The target was a nucleotidyltransferase family protein from Caulobacter. Its site combined a hydrophobic helical face, a neighbouring strand with backbone groups available for hydrogen bonding, and adjoining loops, with several acidic side chains among them.

Target sequence: MTLDEALTKLRAAKPLLDRYGVARVGVFGSTARGEAGPDSDVDVLVEFAPEKHPGLDFFRLQDDLANVLASEIDLVTPDGLHRLVRDRVLREVAYA

The binder was a nanobody of 123 residues, numbered here sequentially along the chain rather than by an antibody scheme.

Starting sequence: EVQLVESGGGLVKPGGSLRLSCAASGFTLSSSSMAWFRQAPGKEREFVSAIKSPLQTLYADSVKGRFTISRDNAKNSLYLQMNSLRAEDTAVYYCARVVRDKVNGERVTQFYWGQGTLVTVSS

A model of the two together, with the target as the first chain:
Amino acid sequence: MTLDEALTKLRAAKPLLDRYGVARVGVFGSTARGEAGPDSDVDVLVEFAPEKHPGLDFFRLQDDLANVLASEIDLVTPDGLHRLVRDRVLREVAYA
Amino acid sequence: EVQLVESGGGLVKPGGSLRLSCAASGFTLSSSSMAWFRQAPGKEREFVSAIKSPLQTLYADSVKGRFTISRDNAKNSLYLQMNSLRAEDTAVYYCARVVRDKVNGERVTQFYWGQGTLVTVSS
Repeated sequence: MTLDEALTKLRAAKPLLDRYGVARVGVFGSTARGEAGPDSDVDVLVEFAPEKHPGLDFFRLQDDLANVLASEIDLVTPDGLHRLVRDRVLREVAYA
Repeated sequence: EVQLVESGGGLVKPGGSLRLSCAASGFTLSSSSMAWFRQAPGKEREFVSAIKSPLQTLYADSVKGRFTISRDNAKNSLYLQMNSLRAEDTAVYYCARVVRDKVNGERVTQFYWGQGTLVTVSS
């Protein structure tokens, strides 16, 4: 899946993302760098609204996005990333 | 056979600390996402924390800043360090293996549980 394909699908998924309280969504990793193969997982970063911390909904959102994108998804949040990699991820993320 | 065995529960005063352990057998713990849940008497089992990878963790709001999830791949074990314990943390704590599955072509996350370890926080 290309970066443009992933971003287009994430923009179309706005109603789903709104239901989960997602403020912003982006793509990073090999897809964002243009290095993804056809079977590569899509690395997705979500920023929840300040009052939302999803718990179980994190896993439900990951499943729902994988179904919508018809691709394997690795979902992350900025808060959940180890600080040693957070800055690199945030520098490369392409927001939908 | 796949097993998850929790230990380290006990009685502790408010403000105290405990470290829970979960020994995994029958699978490589680092190949799965792992989680902690808890169930207080008369309540539904609730999410506490998860580790998706060495670099991605999740916490329920009620435990953020107080609890730390970790794992030791050499011991095939998951841990929960619980600090600043409160009476409302009293519960049976369950280790869980988190499995991403497909049912009728759709992705579904499933949880497979250990037997639990009791934590009581009381004066």

At the start, the binder's CDR2 loop lay against target Phe58, Phe59 and the stretch from Asp74 to His82. CDR3 also met target Phe59 and reached Asp63, Asn67 and Glu72, while the framework touched target His53, Gly55 and Leu56. All structures and binding outcomes described here were computed predictions, not measurements. Each variant was compared with its parent, the best design up to that point.

## Variant 1: positions 100 and 109

In a word, the prediction for p.Arg100Tyr with p.Thr109Ile was worse. In CDR3, Arg100 had hydrogen-bonded to the backbone of target Ile73, and Thr109 to target Asp63. Both replacements rested against target Phe59 without those bonds, suggesting that nonpolar contact was a poor exchange here.

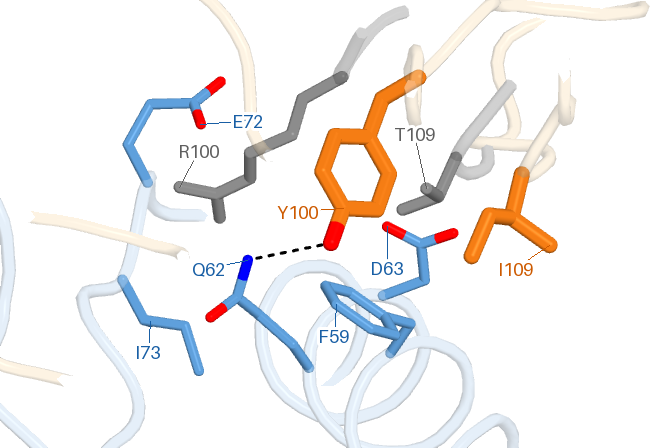
Substitutions p.Arg100Tyr and p.Thr109Ile, with old side chains in gray, new ones in orange, and target residues including Phe59, Asp63 and Ile73 in blue. Throughout, dashed lines are the polar contacts of just the one model drawn; some don't hold up in repeat predictions, and the text doesn't count them.

## Variant 2: positions 58 and 100

The p.Leu58Trp and p.Arg100Ile substitutions greatly reduced predicted affinity. Binder Leu58 in CDR2 had sat against target Phe58 and Phe59. Tryptophan may have been too bulky there, and an isoleucine side chain cannot hydrogen-bond as arginine does, but the complex could not be modelled reliably enough to check either idea.

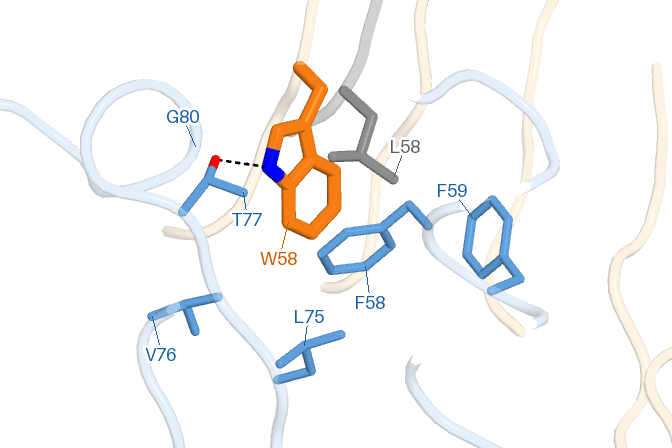
Substitution p.Leu58Trp near target Phe58, Phe59 and Val76.

## Variant 3: positions 56 and 106

All told, the variant with p.Gln56Leu and p.Glu106Arg was predicted to bind more strongly. Binder Leu56 kept glutamine's contacts with target Val76 and Gly80 and added Leu81, a nonpolar setting suited to leucine. Binder Arg106 settled against target Asn67, which glutamate had only grazed, and reversed a negative charge near an acidic surface. Either could have helped, and both entered the new parent.

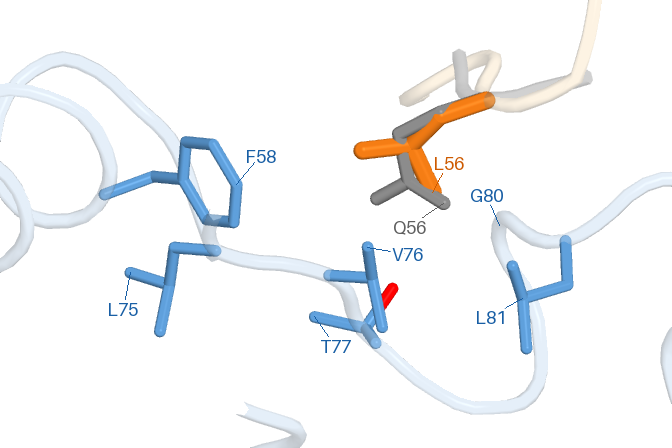
Substitution p.Gln56Leu beside target Val76, Gly80 and Leu81.

## Variant 4: positions 55 and 107

Where p.Leu55Tyr and p.Arg107Phe were made, predicted affinity was preserved. Binder Tyr55 kept the main-chain hydrogen bond to target His82 but shifted its packing from that histidine to Val85. Binder Phe107 gave up arginine's salt bridge to target Glu72 and spread onto Ala70 and Ser71. Gains and losses may have balanced, and the parent was retained.

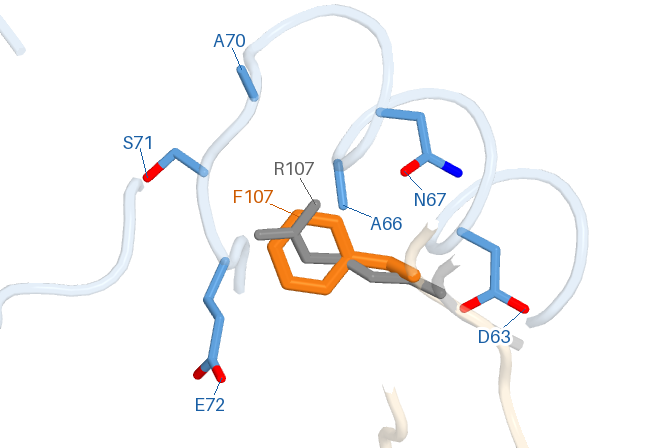
Substitution p.Arg107Phe with target Ala70, Ser71 and Glu72.

## Variant 5: positions 53 and 107

The computed affinity conferred by p.Ser53Gly and p.Arg107Phe roughly equalled the parent's. Binder position 53 made no stable target contact as either residue. Binder Phe107 again traded the salt bridge for broader packing and kept its backbone bond to target Asn67, so the charge seemed dispensable. Neither substitution was adopted.

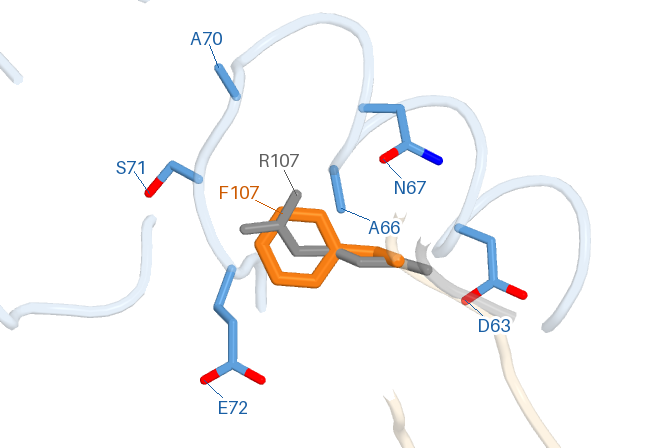
Substitution p.Arg107Phe with target Ala66, Asn67 and Glu72.

## Variant 6: positions 56 and 58

Together, p.Leu56Asn and p.Leu58Met were expected to leave the nanobody binding less tightly. The shorter, polar Asn56 only brushed target Val76 and Gly80 and no longer reached Leu81. Binder Met58 still met target Phe58, although binder Lys52 lost contact with that ring. Poorer coverage of the hydrophobic patch was a plausible cause.

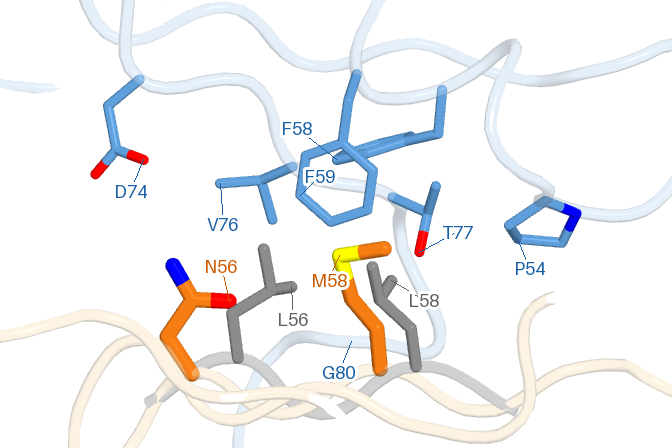
Substitutions p.Leu56Asn and p.Leu58Met near target Phe58, Val76 and Gly80.

## Variant 7: positions 106 and 109

The word for p.Arg106Gln with p.Thr109Ser, as modelled, was neutral. Binder Gln106 hydrogen-bonded to target Asn67 instead of packing there. Binder Ser109 lost threonine's contact with target Phe59 but kept the hydrogen bonds to Asp63, suggesting that the hydroxyl mattered more than the methyl group. The parent stayed unchanged.

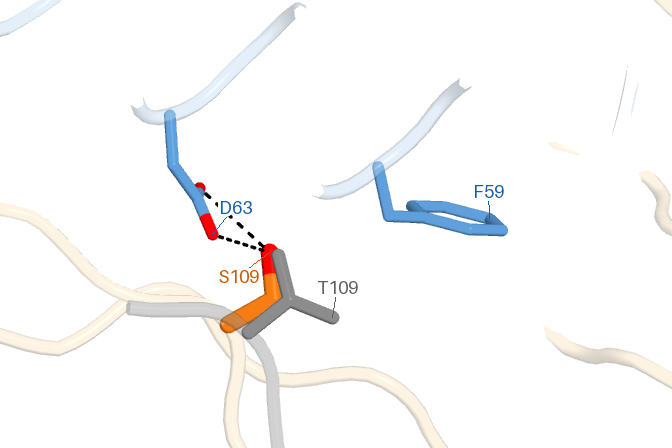
Substitution p.Thr109Ser beside target Phe59 and Asp63.

## Variant 8: positions 52 and 107

The p.Lys52Val and p.Arg107Phe substitutions enhanced predicted affinity, and both were carried forward. Binder Lys52 had formed a salt bridge to target Asp74 and hydrogen bonds to Gln62 and the Leu75 backbone. Valine gave these up and nestled against target Phe58 and Phe59, while binder Leu56 shifted from target Leu81 to Phe58.

Binder Phe107 packed much as it had in two neutral variants, which pointed toward valine without isolating it. Stripping water from a charged lysine may have cost more than its polar bonds repaid.

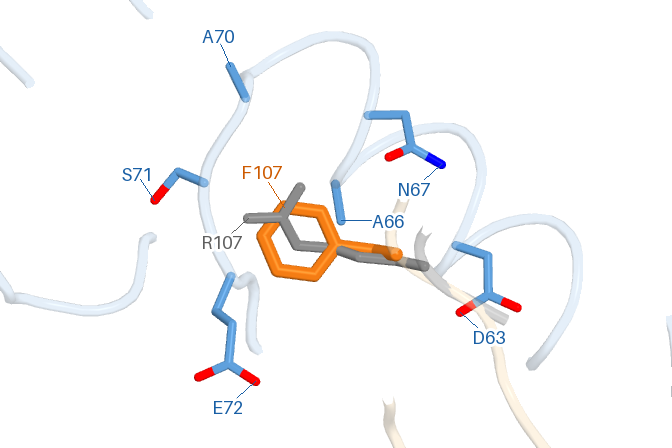
Substitution p.Arg107Phe among target Ala66, Asn67, Ser71 and Glu72.

## Variant 9: positions 109 and 111

Overall, the variant with p.Thr109Ile and p.Phe111Tyr was predicted to bind far more weakly. Binder Ile109 touched target Asp63 without hydrogen-bonding to it, and a new backbone bond from binder Val108 apparently did not compensate. Binder Tyr111 only skimmed target Leu56 and Phe59, where phenylalanine had packed. Either change could have contributed.

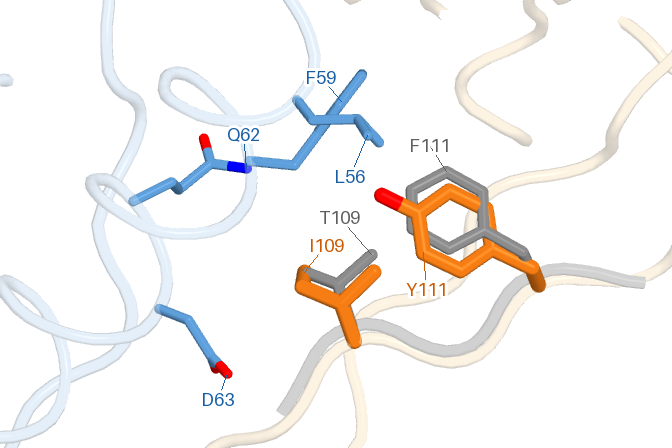
Substitutions p.Thr109Ile and p.Phe111Tyr near target Leu56, Phe59 and Asp63.

## Variant 10: positions 56 and 108

With p.Leu56Thr and p.Val108His in place, modelled affinity fell steeply. Binder Thr56 retained target Val76 and Gly80 but lost Phe58, perhaps for lack of reach. Binder position 108 hardly met target Asp63 before or after, so the visible loss lay in CDR2, although a cost from histidine could not be excluded.

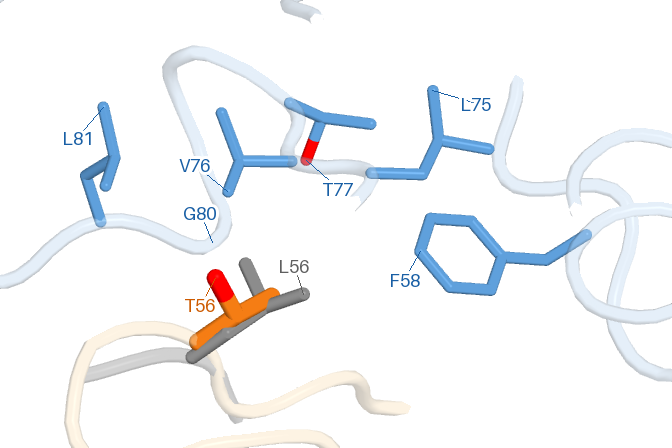
Substitution p.Leu56Thr beside target Phe58, Val76 and Gly80.

## Variant 11: positions 50 and 100

The predicted affinity with p.Ala50Gly and p.Arg100His trailed the parent's. Binder Arg100 had bonded to the backbone of target Ile73 and formed a salt bridge with Asp74. Histidine, shorter and mostly uncharged, did neither. Binder Gly50 lost only a faint contact with target Phe59, making release of the strand the likelier explanation.

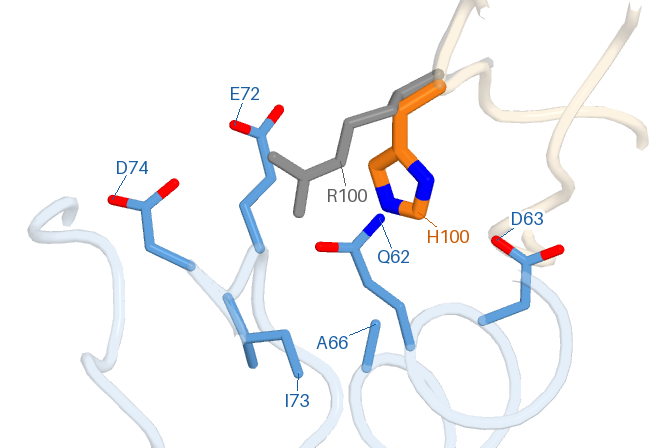
Substitution p.Arg100His near target Gln62, Ile73 and Asp74.

## Variant 12: positions 55 and 56

By prediction, p.Leu55Phe and p.Leu56Trp left the nanobody binding much less tightly. Binder Trp56 reached target Phe28 and Leu81 but left Phe58 and Gly80. The main-chain bonds from binder positions 55 and 57 to target His82 and Gly80 disappeared, as though the larger rings had displaced CDR2.

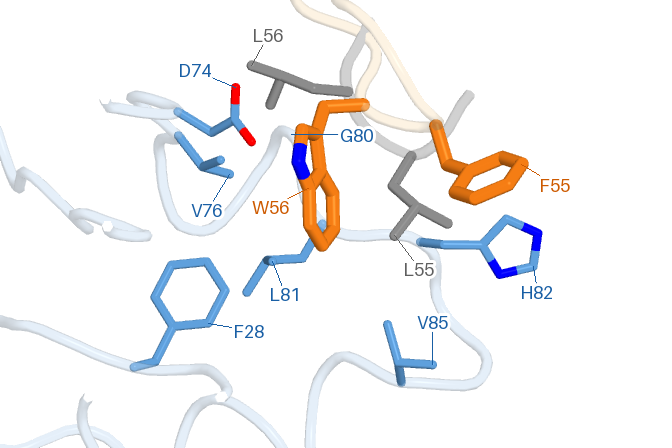
Substitutions p.Leu55Phe and p.Leu56Trp with target Phe28, Gly80 and His82.

## Variant 13: positions 55 and 57

Summed up in a word, p.Leu55Tyr with p.Thr57Leu was predicted to be neutral. Binder Tyr55 added contact with target Val85, and both positions kept their bonds to target His82 and Gly80. Those bonds joined backbone to backbone, which may explain why different side chains were tolerated. The parent was kept.

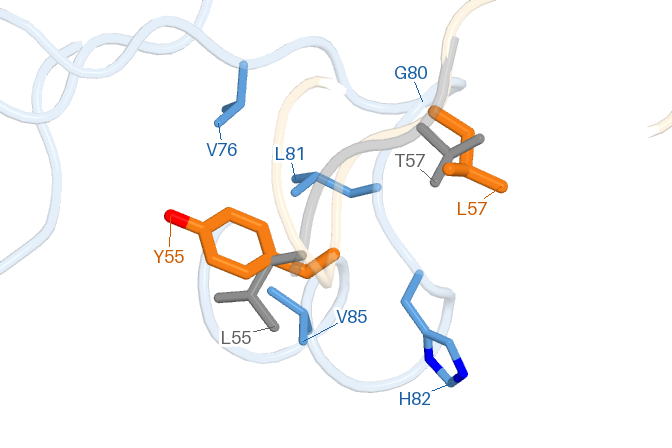
Substitutions p.Leu55Tyr and p.Thr57Leu near target Gly80, His82 and Val85.

## Variant 14: positions 58 and 111

The p.Leu58Val and p.Phe111Pro substitutions sharply lowered computed affinity. The shorter binder Val58 lost target Phe58 and merely grazed target Pro54, while binder Pro111 made no lasting contact. Besides the lost packing, proline's constrained backbone may have disturbed the base of CDR3.

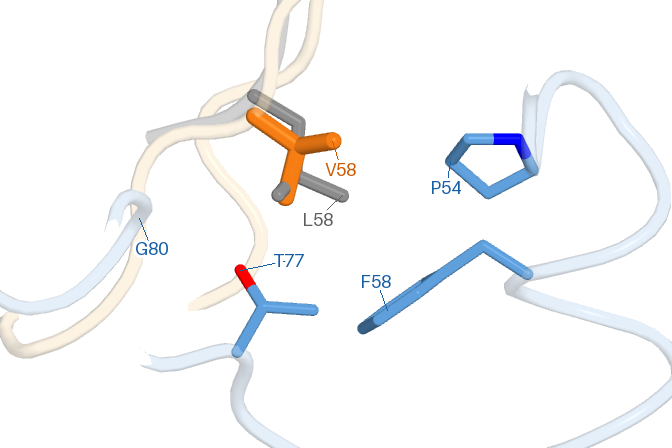
Substitution p.Leu58Val beside target Pro54 and Phe58.

## Variant 15: positions 56 and 98

On balance, the variant with p.Leu56Ile and p.Val98Ile was expected to bind more weakly. Binder Ile98 met target Phe59 as valine had, whereas binder Ile56 lost target Phe58. Isoleucine matches leucine in size but branches nearer the backbone, so shape may have mattered alongside hydrophobicity.

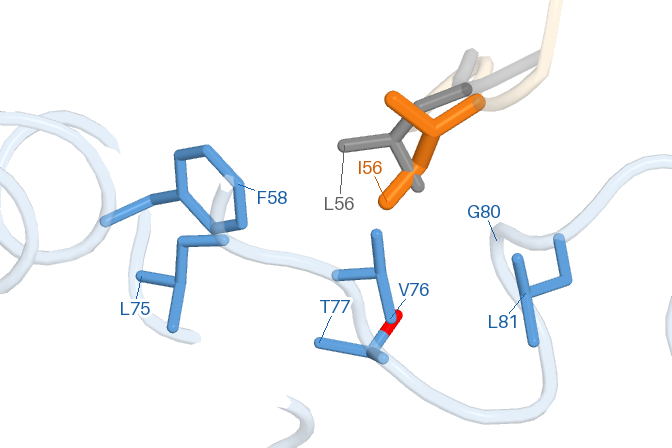
Substitution p.Leu56Ile with target Phe58, Val76 and Gly80.

## Variant 16: positions 52 and 105

Where p.Val52Phe and p.Gly105Leu were introduced, predicted affinity dropped. Binder Phe52 still touched target Phe58 and Phe59, but binder Leu56 lost its contact with the former, possibly through crowding. Binder position 105 remained at the fringe of target Asn67, though replacing glycine could have restricted the loop.

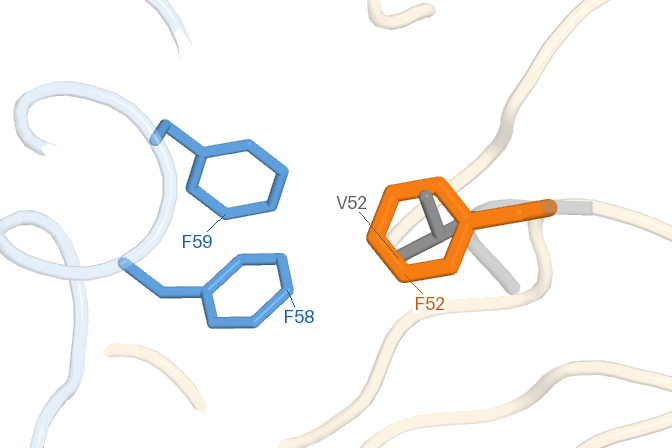
Substitution p.Val52Phe beside target Phe58 and Phe59.

## Variant 17: positions 105 and 109

The modelled affinity conferred by p.Gly105Glu and p.Thr109Arg fell far short of the parent's. Binder Arg109 replaced the hydroxyl's bond to target Asp63 with a salt bridge and also bonded to target Gln62, while binder Glu105 had no consistent partner. These contacts did not explain so large a decline.

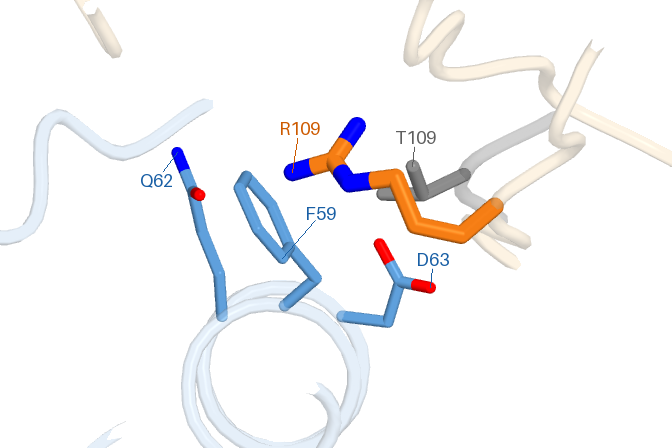
Substitution p.Thr109Arg near target Phe59, Gln62 and Asp63.

## Variant 18: positions 55 and 111

The pair p.Leu55Tyr and p.Phe111Met was predicted to leave the nanobody binding more tightly, and this variant became the parent. Binder Tyr55 lay against target Leu81 and Val85 while keeping its backbone bond to His82, and binder Leu56 regained target Leu81. Binder Met111 lost phenylalanine's contacts with target Leu56 and Phe59. Better CDR2 packing may have helped, but Tyr55 had also appeared in two neutral variants, so the credit belonged to the pair.

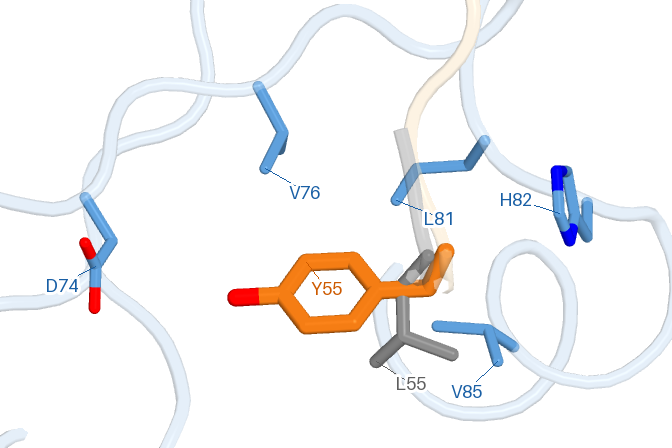
Substitution p.Leu55Tyr with target Leu81, His82 and Val85.

## Variant 19: positions 54 and 56

Put briefly, the prediction for p.Pro54His with p.Leu56Trp was far worse. Binder Trp56 again reached target Phe28 while losing Phe58 and Gly80, and binder positions 54 and 55 both lost their backbone bonds to target His82. The resemblance to variant 12 suggested that tryptophan was too large for the loop to stay seated.

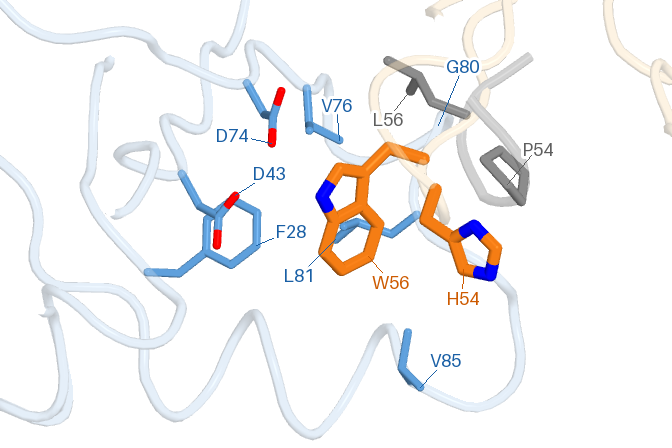
Substitutions p.Pro54His and p.Leu56Trp near target Phe28, Val76, Leu81 and Val85.

## The resulting design and its lessons

The best design was variant 18, which carried p.Lys52Val, p.Leu55Tyr, p.Gln56Leu, p.Glu106Arg, p.Arg107Phe and p.Phe111Met. It was predicted to bind far better than the starting nanobody, with a confidently modelled interface.

Final sequence: EVQLVESGGGLVKPGGSLRLSCAASGFTLSSSSMAWFRQAPGKEREFVSAIVSPYLTLYADSVKGRFTISRDNAKNSLYLQMNSLRAEDTAVYYCARVVRDKVNGRFVTQMYWGQGTLVTVSS

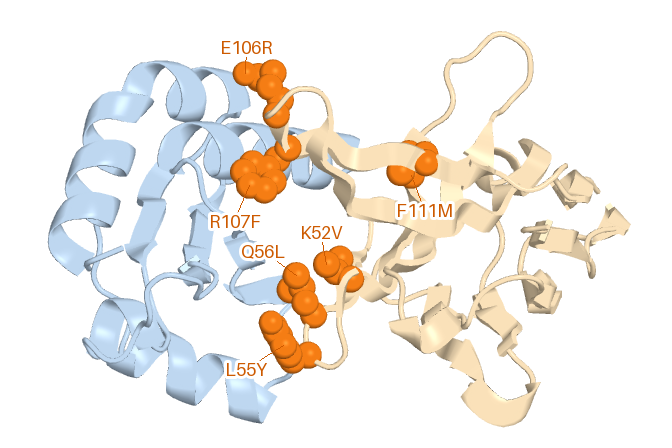
The final complex, with the target in pale blue, the binder in pale orange, and side chains that differ from the start as orange spheres.

Because substitutions came in pairs, the preferences of single positions remained inferences. In CDR2, the predictions favored moderately sized aliphatic side chains, Val52, Leu56 and Leu58, gathered around target Phe58. Binder Tyr55 extended this surface over target Leu81 and Val85, while the loop's backbone bonded to target Gly80 and His82.

In CDR3, they favored the long, positive Arg100 at target Ile73 and Asp74, and a small hydroxyl residue, threonine or serine, at position 109 facing target Asp63. Binder positions 106 and 107 accepted more than one chemistry, and position 111 did not require an aromatic ring.

The predictions disfavored polar, beta-branched or very large residues at binder position 56, added bulk at 52, a much larger or shorter side chain at 58, and loss of Arg100 or the hydroxyl at 109. Above all, they favored close packing around target Phe58 that left the surrounding backbone hydrogen bonds of CDR2 intact.